Scientist: The target is the bacterial killer suppression protein HigA: MDVNFKSKKLKKVCESMKELQKNFGRQCARKIARRLEVLVSADNLEHVPHTPPERCHQLTQDKDELFAVDVEKQWRIIFIPDHNPIPRKKDGGIDKEKITSIVITDICEDYHR

The starting design is a 72-residue minibinder: MSEEELKRRLRKALRRAARELGVELSDEEYDRYIDAYLEGYPDAAEEDDGDEDQFVLYVVAFKQRIKRARRQ

Predicted complex (target, then binder):
Amino acid sequence: MDVNFKSKKLKKVCESMKELQKNFGRQCARKIARRLEVLVSADNLEHVPHTPPERCHQLTQDKDELFAVDVEKQWRIIFIPDHNPIPRKKDGGIDKEKITSIVITDICEDYHR
Amino acid sequence: MSEEELKRRLRKALRRAARELGVELSDEEYDRYIDAYLEGYPDAAEEDDGDEDQFVLYVVAFKQRIKRARRQ
């Protein structure tokens, strides 16, 4: 998929292994980089694994189009579909097979539900 | 590891990534990507601890650059 970042700061951190390691530690930084490769390599959001280690899932807060992939036990990459309008199925659920572009909004230890 | 071993391993990783995207690059194109990596990480060979994922972030940037170029 096409992968963008919400802020220039987040982009710079994610483009430098030194900055990733500084912010998250060595092991977490390598896992973040592996997750970023999975996201870039996937043709669409449906192809991002729902199984460990990625466990890609939609966050369940009302009116949220937020998705997460796991990095470690407590760390996740948070992203949104970068489409306007966001493709939806007839039942109103997001059509992940049509999501080909995303924006990473945060890499966080605990995402507030 | 030696700088030559680092370049060899990086070239292998970039060729794998290009094959996954269905693109062919010349040896000169690979050399430019390898040289750019070493400019950004001048101590890469000295800092190598045998981690198989040392290039993953550069492979991410490489794949995204190629995919974006093809989208235009």

Where do they meet?

Colleague: Mainly along the binder's third helix, which lies against the target's helical stretch from R30 to S41, touches its segment around M17 and reaches the strand at D2 to N4. Every structure and binding outcome here comes from computation, not from experiment.

Scientist: What happens with D53->Q and Q54->I in the binder's third helix?

Colleague: Predicted affinity decreases sharply. Binder D53 packs against target R34 and forms a salt bridge with it, while Q54 has no consistent partner. Losing that charge may matter, but the variant cannot be placed reliably, and the two mutations cannot be separated.

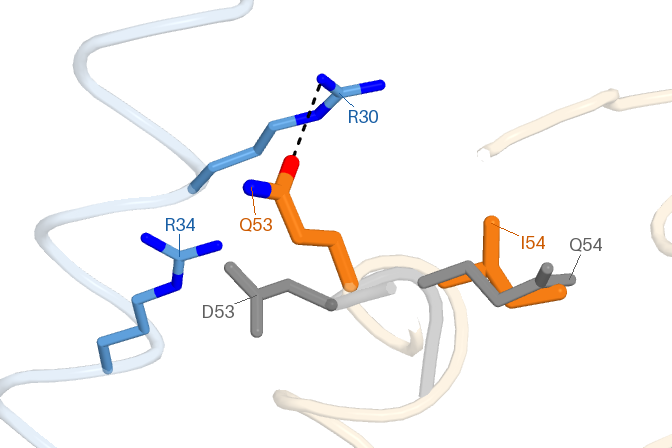
Binder mutations D53->Q and Q54->I near target R30 and R34, with old side chains gray, new ones orange and target residues blue. The close-ups each come from a single predicted structure, whose polar contacts are dashed; the description keeps to bonds found in a majority of the models.

Scientist: And K63->M with R71->L, further along that helix?

Colleague: The pair is predicted to destabilize the complex greatly, leaving its arrangement uncertain. Binder K63 forms a salt bridge with target E37 and a hydrogen bond with S41, and binder R71 pairs with target D2. Greasy side chains cannot replace those polar links.

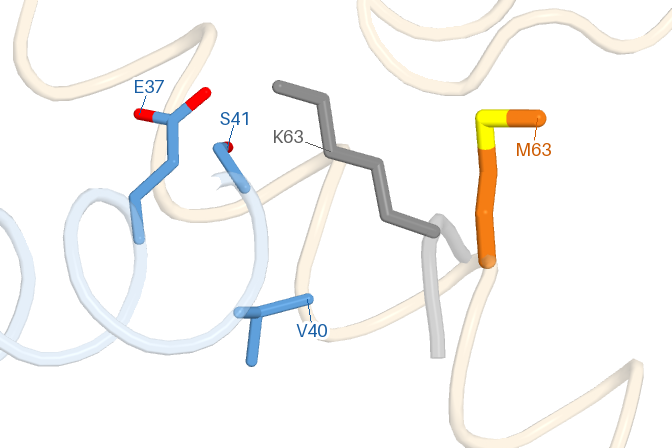
K63->M with target E37, V40 and S41, the variant overlaid on the earlier pose.

Scientist: What about R71->N alone?

Colleague: Predicted affinity is essentially unchanged, so the starting design remains the running best. The short, neutral asparagine gives up the salt bridge to target D2. That link seems dispensable, which points suspicion toward K63->M in the previous pair.

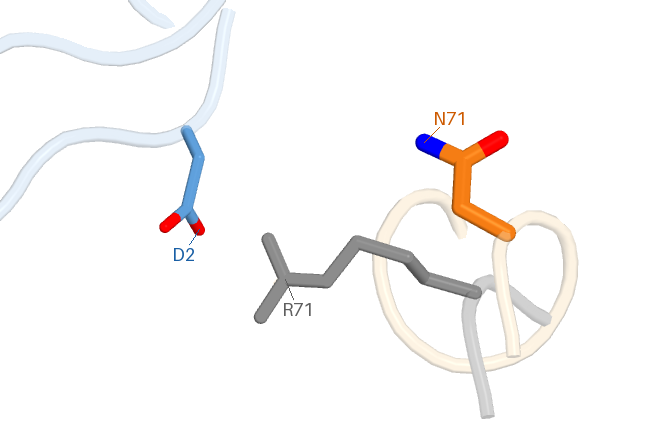
R71->N beside target D2.

Scientist: How does Y41->F fare, in the binder's loop?

Colleague: It makes little predicted difference and is not kept. Tyrosine hydrogen-bonds to the backbone of target M17, whereas phenylalanine lacks the hydroxyl and makes no lasting contact. The bond apparently contributes little.

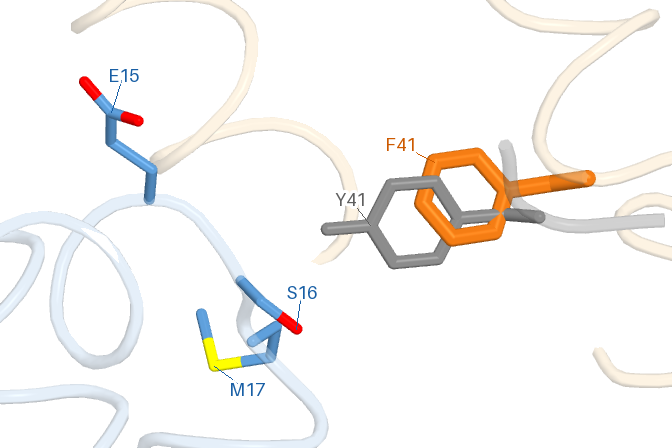
Y41->F near target E15, S16 and M17.

Scientist: And Y41->H?

Colleague: This is predicted to stabilize the complex, and it becomes the running best. Histidine also loses the bond to target M17 and finds no regular partner, and binder D53 stops packing against target R34. A smaller polar ring may suit this spot, but the contacts do not explain the gain.

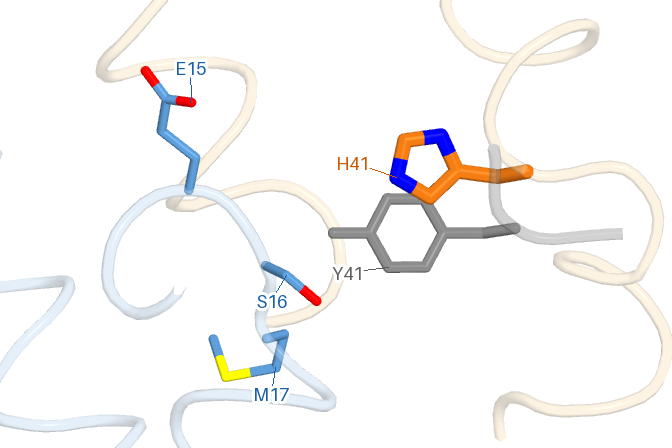
Y41->H near target E15, S16 and M17.

Scientist: With H41 in place, what do D51->E and L57->E do?

Colleague: Predicted affinity decreases steeply, and no dependable binding mode emerges. The binder's loop residue D51 pairs with target R30, while its helical L57 nestles among target S16, M17, L20 and A33. Burying a charge in that largely nonpolar patch seems the likelier problem, since D51->E only lengthens an acid.

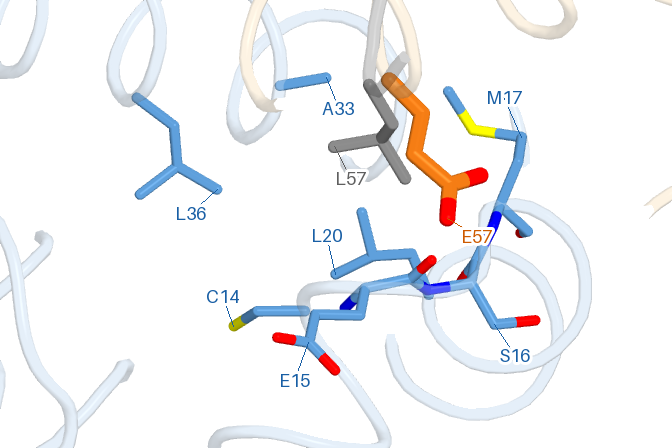
L57->E among target M17, L20, A33 and L36, the variant overlaid on the earlier pose.

Scientist: How about E20->D in the first helix, with Q64->E in the third?

Colleague: Together they are predicted to destabilize the complex severely. The binder's acid at 20 stays near the like-charged target E37. Binder Q64 hydrogen-bonds to the backbone of target V3 and rests against V3 and V40, but glutamate keeps only the V40 contact. Binder R68 also loses its hydrogen bonds to target V3 and N4. Removing the amide's hydrogen-bond donor plausibly loosens the grip on this strand, though Q64->E is not isolated.

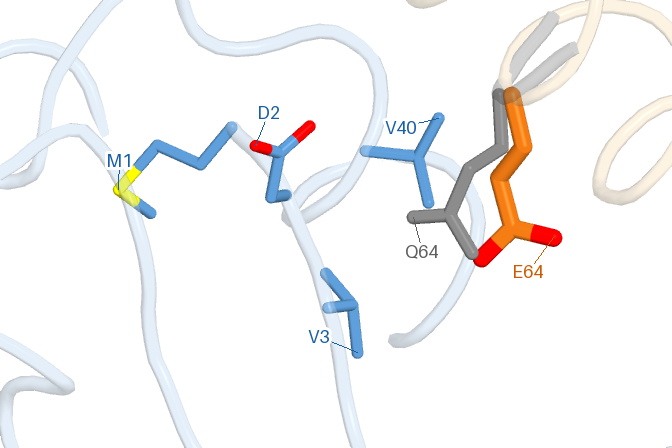
Q64->E beside target D2, V3 and V40.

Scientist: What does V59->I do in the third helix?

Colleague: Predicted affinity holds about level, and the running best stands. Either side chain only grazes target E37, so the added carbon has little to cover. New packing of binder R71 against target D2 brings no evident benefit.

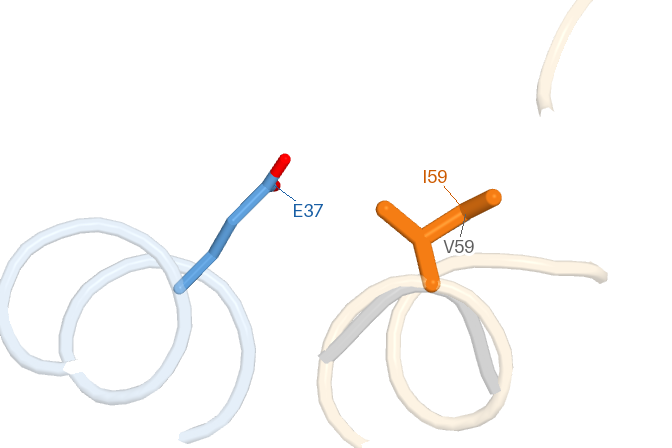
V59->I beside target E37.

Scientist: And D51->I with K67->Y?

Colleague: The predicted result is a large decrease in affinity. Binder K67 hydrogen-bonds to the backbone of target V40, S41 and A42 and pairs with target D43; lysine's positive tip suits such a helix end. Neither new side chain holds a contact, the binder shifts, and its salt bridges from D51 to target R30 and from D53 to target R34 disappear. Either mutation could be responsible.

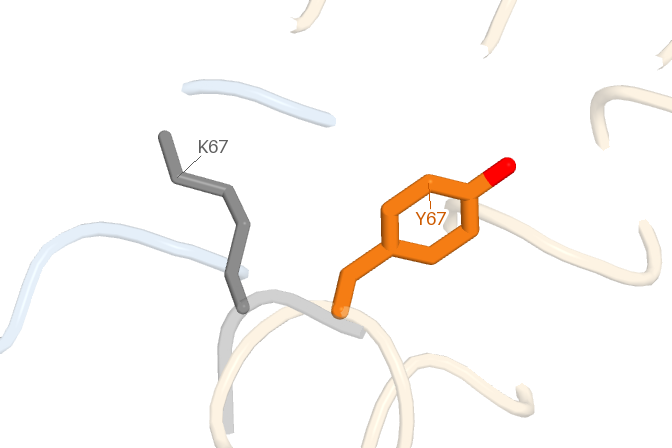
K67->Y, with the old binder overlaid on the new pose and no target residue close enough to draw.

Scientist: What about E47->H in the loop, with V59->Y?

Colleague: They are predicted to destabilize the complex, despite new contacts. Histidine packs against target K18 and tyrosine against target E37, where the old residues only brushed them. Binder R16, H41 and D53 gain contacts with target E37, E15 and M17, respectively. However, binder D51 loses its bridge to target R30, and binder V56 leaves target A33. The bulkier rings may disturb the helix's seating.

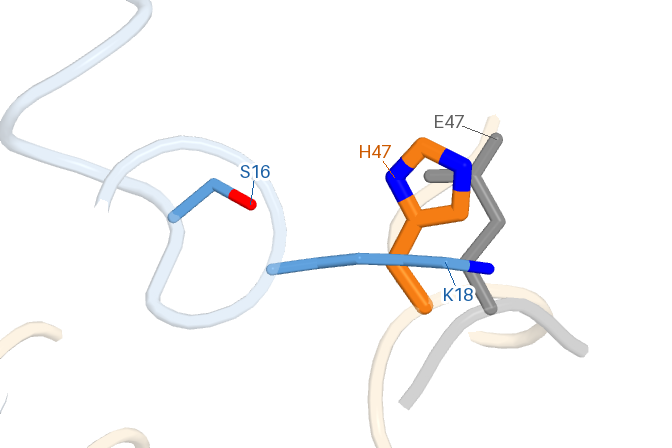
E47->H near target S16 and K18, with the old binder overlaid on the new pose.

Scientist: How do D53->I and R68->K fare?

Colleague: Predicted affinity decreases drastically, with no trustworthy placement. In the running best, binder D53 bridges to target R30 and R34, which isoleucine cannot do. Binder R68 pairs with target D2 and hydrogen-bonds to N4 and the V3 backbone. Lysine retains the charge but lacks arginine's broad bonding group, so both mutations could contribute.

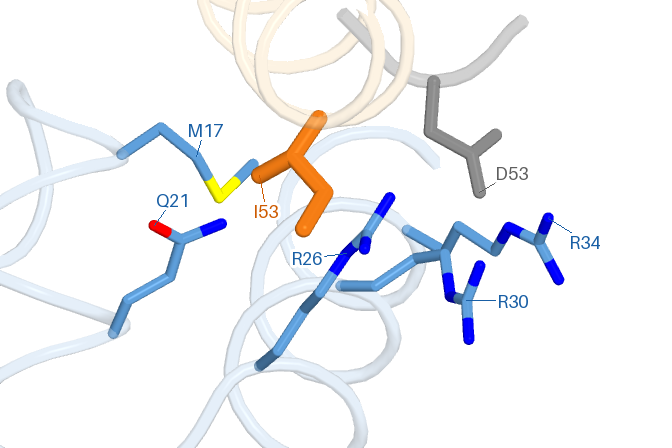
D53->I near target M17, R30 and R34, the variant overlaid on the earlier pose.

Scientist: And E20->Q with D51->E?

Colleague: The complex is predicted to be about as stable as before, so neither is kept. Glutamine removes the like-charge pairing with target E37, while binder E51 loses the bridge to target R30. The effects may cancel, or both may be minor.

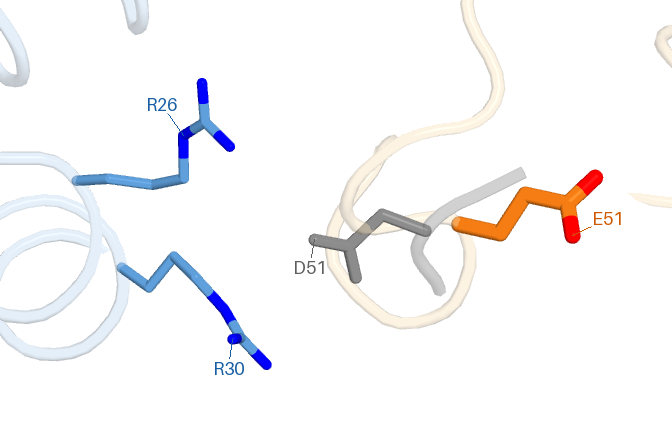
D51->E near target R26 and R30.

Scientist: What comes of K63->R with Q64->M?

Colleague: They are predicted to destabilize the complex heavily, and its geometry becomes unclear. Arginine preserves the charge that binder K63 offers target E37, but its larger head may fit poorly beside target S41. Methionine cannot reproduce binder Q64's hydrogen bond to the target V3 backbone. Their shares of the loss are unresolved.

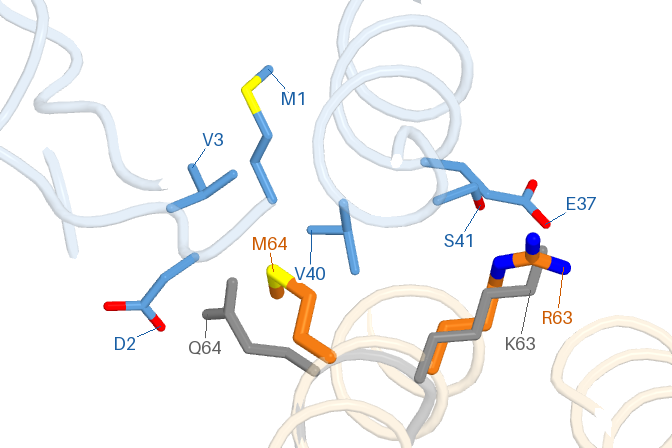
K63->R and Q64->M near target V3, E37, V40 and S41, the variant overlaid on the earlier pose.

Scientist: What about L57->E by itself?

Colleague: Predicted affinity decreases sharply, again without a reliable pose. Leucine's fit against target M17, L20 and A33 appears central, probably because a carboxylate there would shed water without gaining a partner. This mutation alone is enough to account for the earlier loss alongside D51->E.

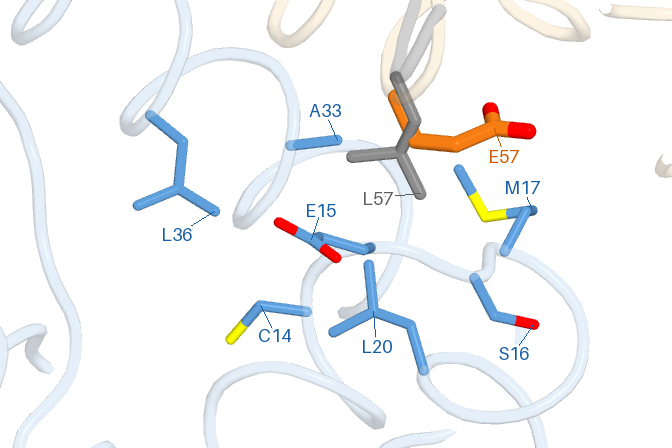
L57->E among target M17, L20, A33 and L36.

Scientist: And R68->T?

Colleague: It is predicted to destabilize the complex. Threonine only skims target D2, giving up arginine's salt bridge and its hydrogen bonds to V3 and N4. Binder Q64 also stops packing against target V3, suggesting that the two binder residues hold this strand together.

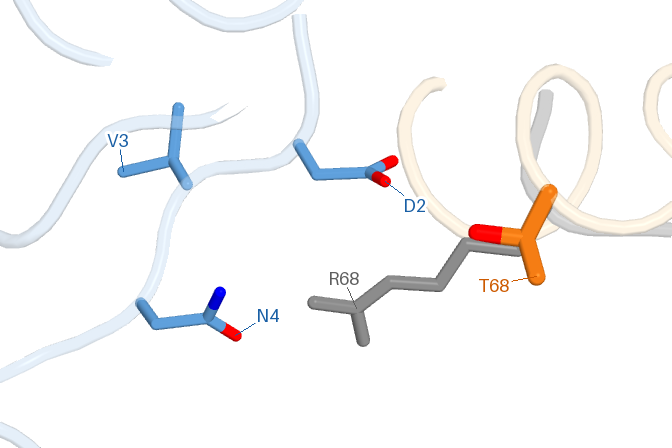
R68->T beside target D2, V3 and N4.

Scientist: How about V56->I with R65->A, both in the third helix?

Colleague: Predicted affinity increases, making this the running best. Isoleucine covers target A33 and R34 as valine does, perhaps more snugly, while neither residue at binder position 65 engages the target consistently. Binder H41 now packs against and hydrogen-bonds to target E15, and the binder's E47 backbone bonds to target K18. The bridges from binder D51 to target R30 and binder D53 to target R34 are lost. Neither mutation can take sole credit.

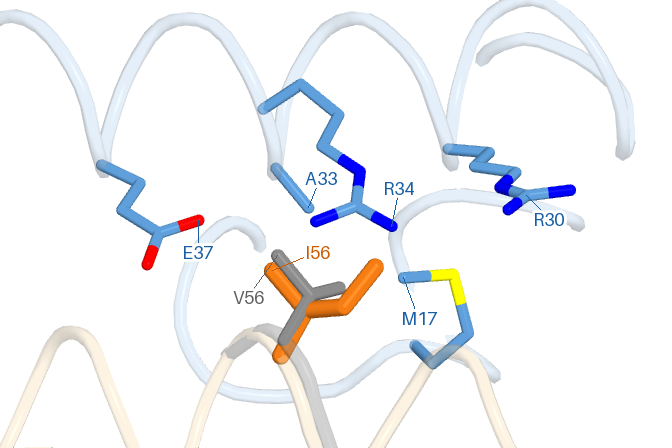
V56->I near target R30, A33, R34 and E37.

Scientist: And A45->L in the loop?

Colleague: Predicted affinity hardly moves, and the mutation is not kept. Neither side chain makes a persistent target contact. Elsewhere, binder D43 pairs with target K12 and binder V60 meets target V40, but the bond from binder E47 to target K18 disappears, with no apparent net gain.

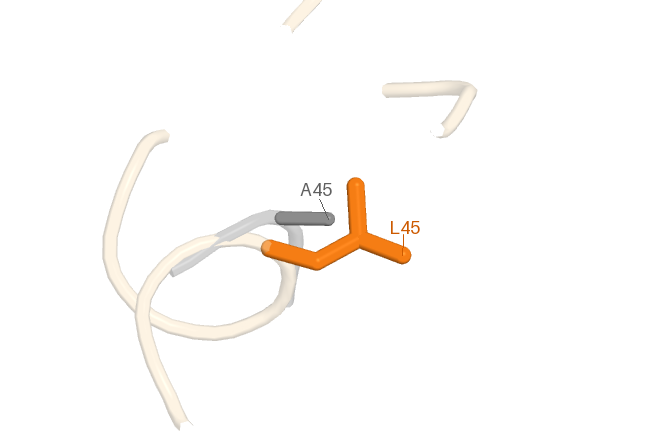
A45->L, with no target residue close enough to draw.

Scientist: Which design is best overall?

Colleague: The one carrying Y41->H, V56->I and R65->A, with a confidently modelled interface and predicted affinity far above the start: MSEEELKRRLRKALRRAARELGVELSDEEYDRYIDAYLEGHPDAAEEDDGDEDQFILYVVAFKQAIKRARRQ

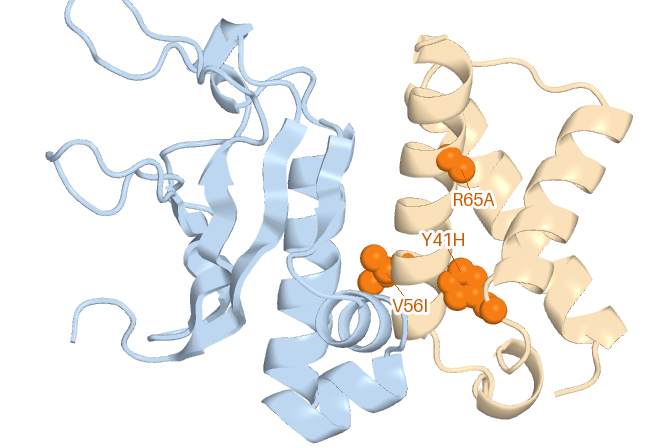
The final complex, with the target pale blue, the binder pale orange and side chains that differ from the start as orange spheres.

Scientist: So what does this target want from a binder?

Colleague: The predictions favor a helix with a nonpolar center and polar anchors. The center is binder L57 against target M17, L20 and A33, flanked by binder I56 and V60. Binder R68 supplies a long, positive hydrogen-bond donor for the target's D2 to N4 strand, and histidine is preferred at binder position 41, near target E15.

Paired mutations suggest, less firmly, keeping the binder's acidic D53 near target R30, its Q64 amide at target V3, and its lysines at 63 and 67 for target E37 and the helix end. The bridge from binder R71 looks optional, and extra bulk at binder 45 or 59 shows no benefit. Above all, the predictions favor avoiding an acid at binder 57 and preserving the polar anchors around it.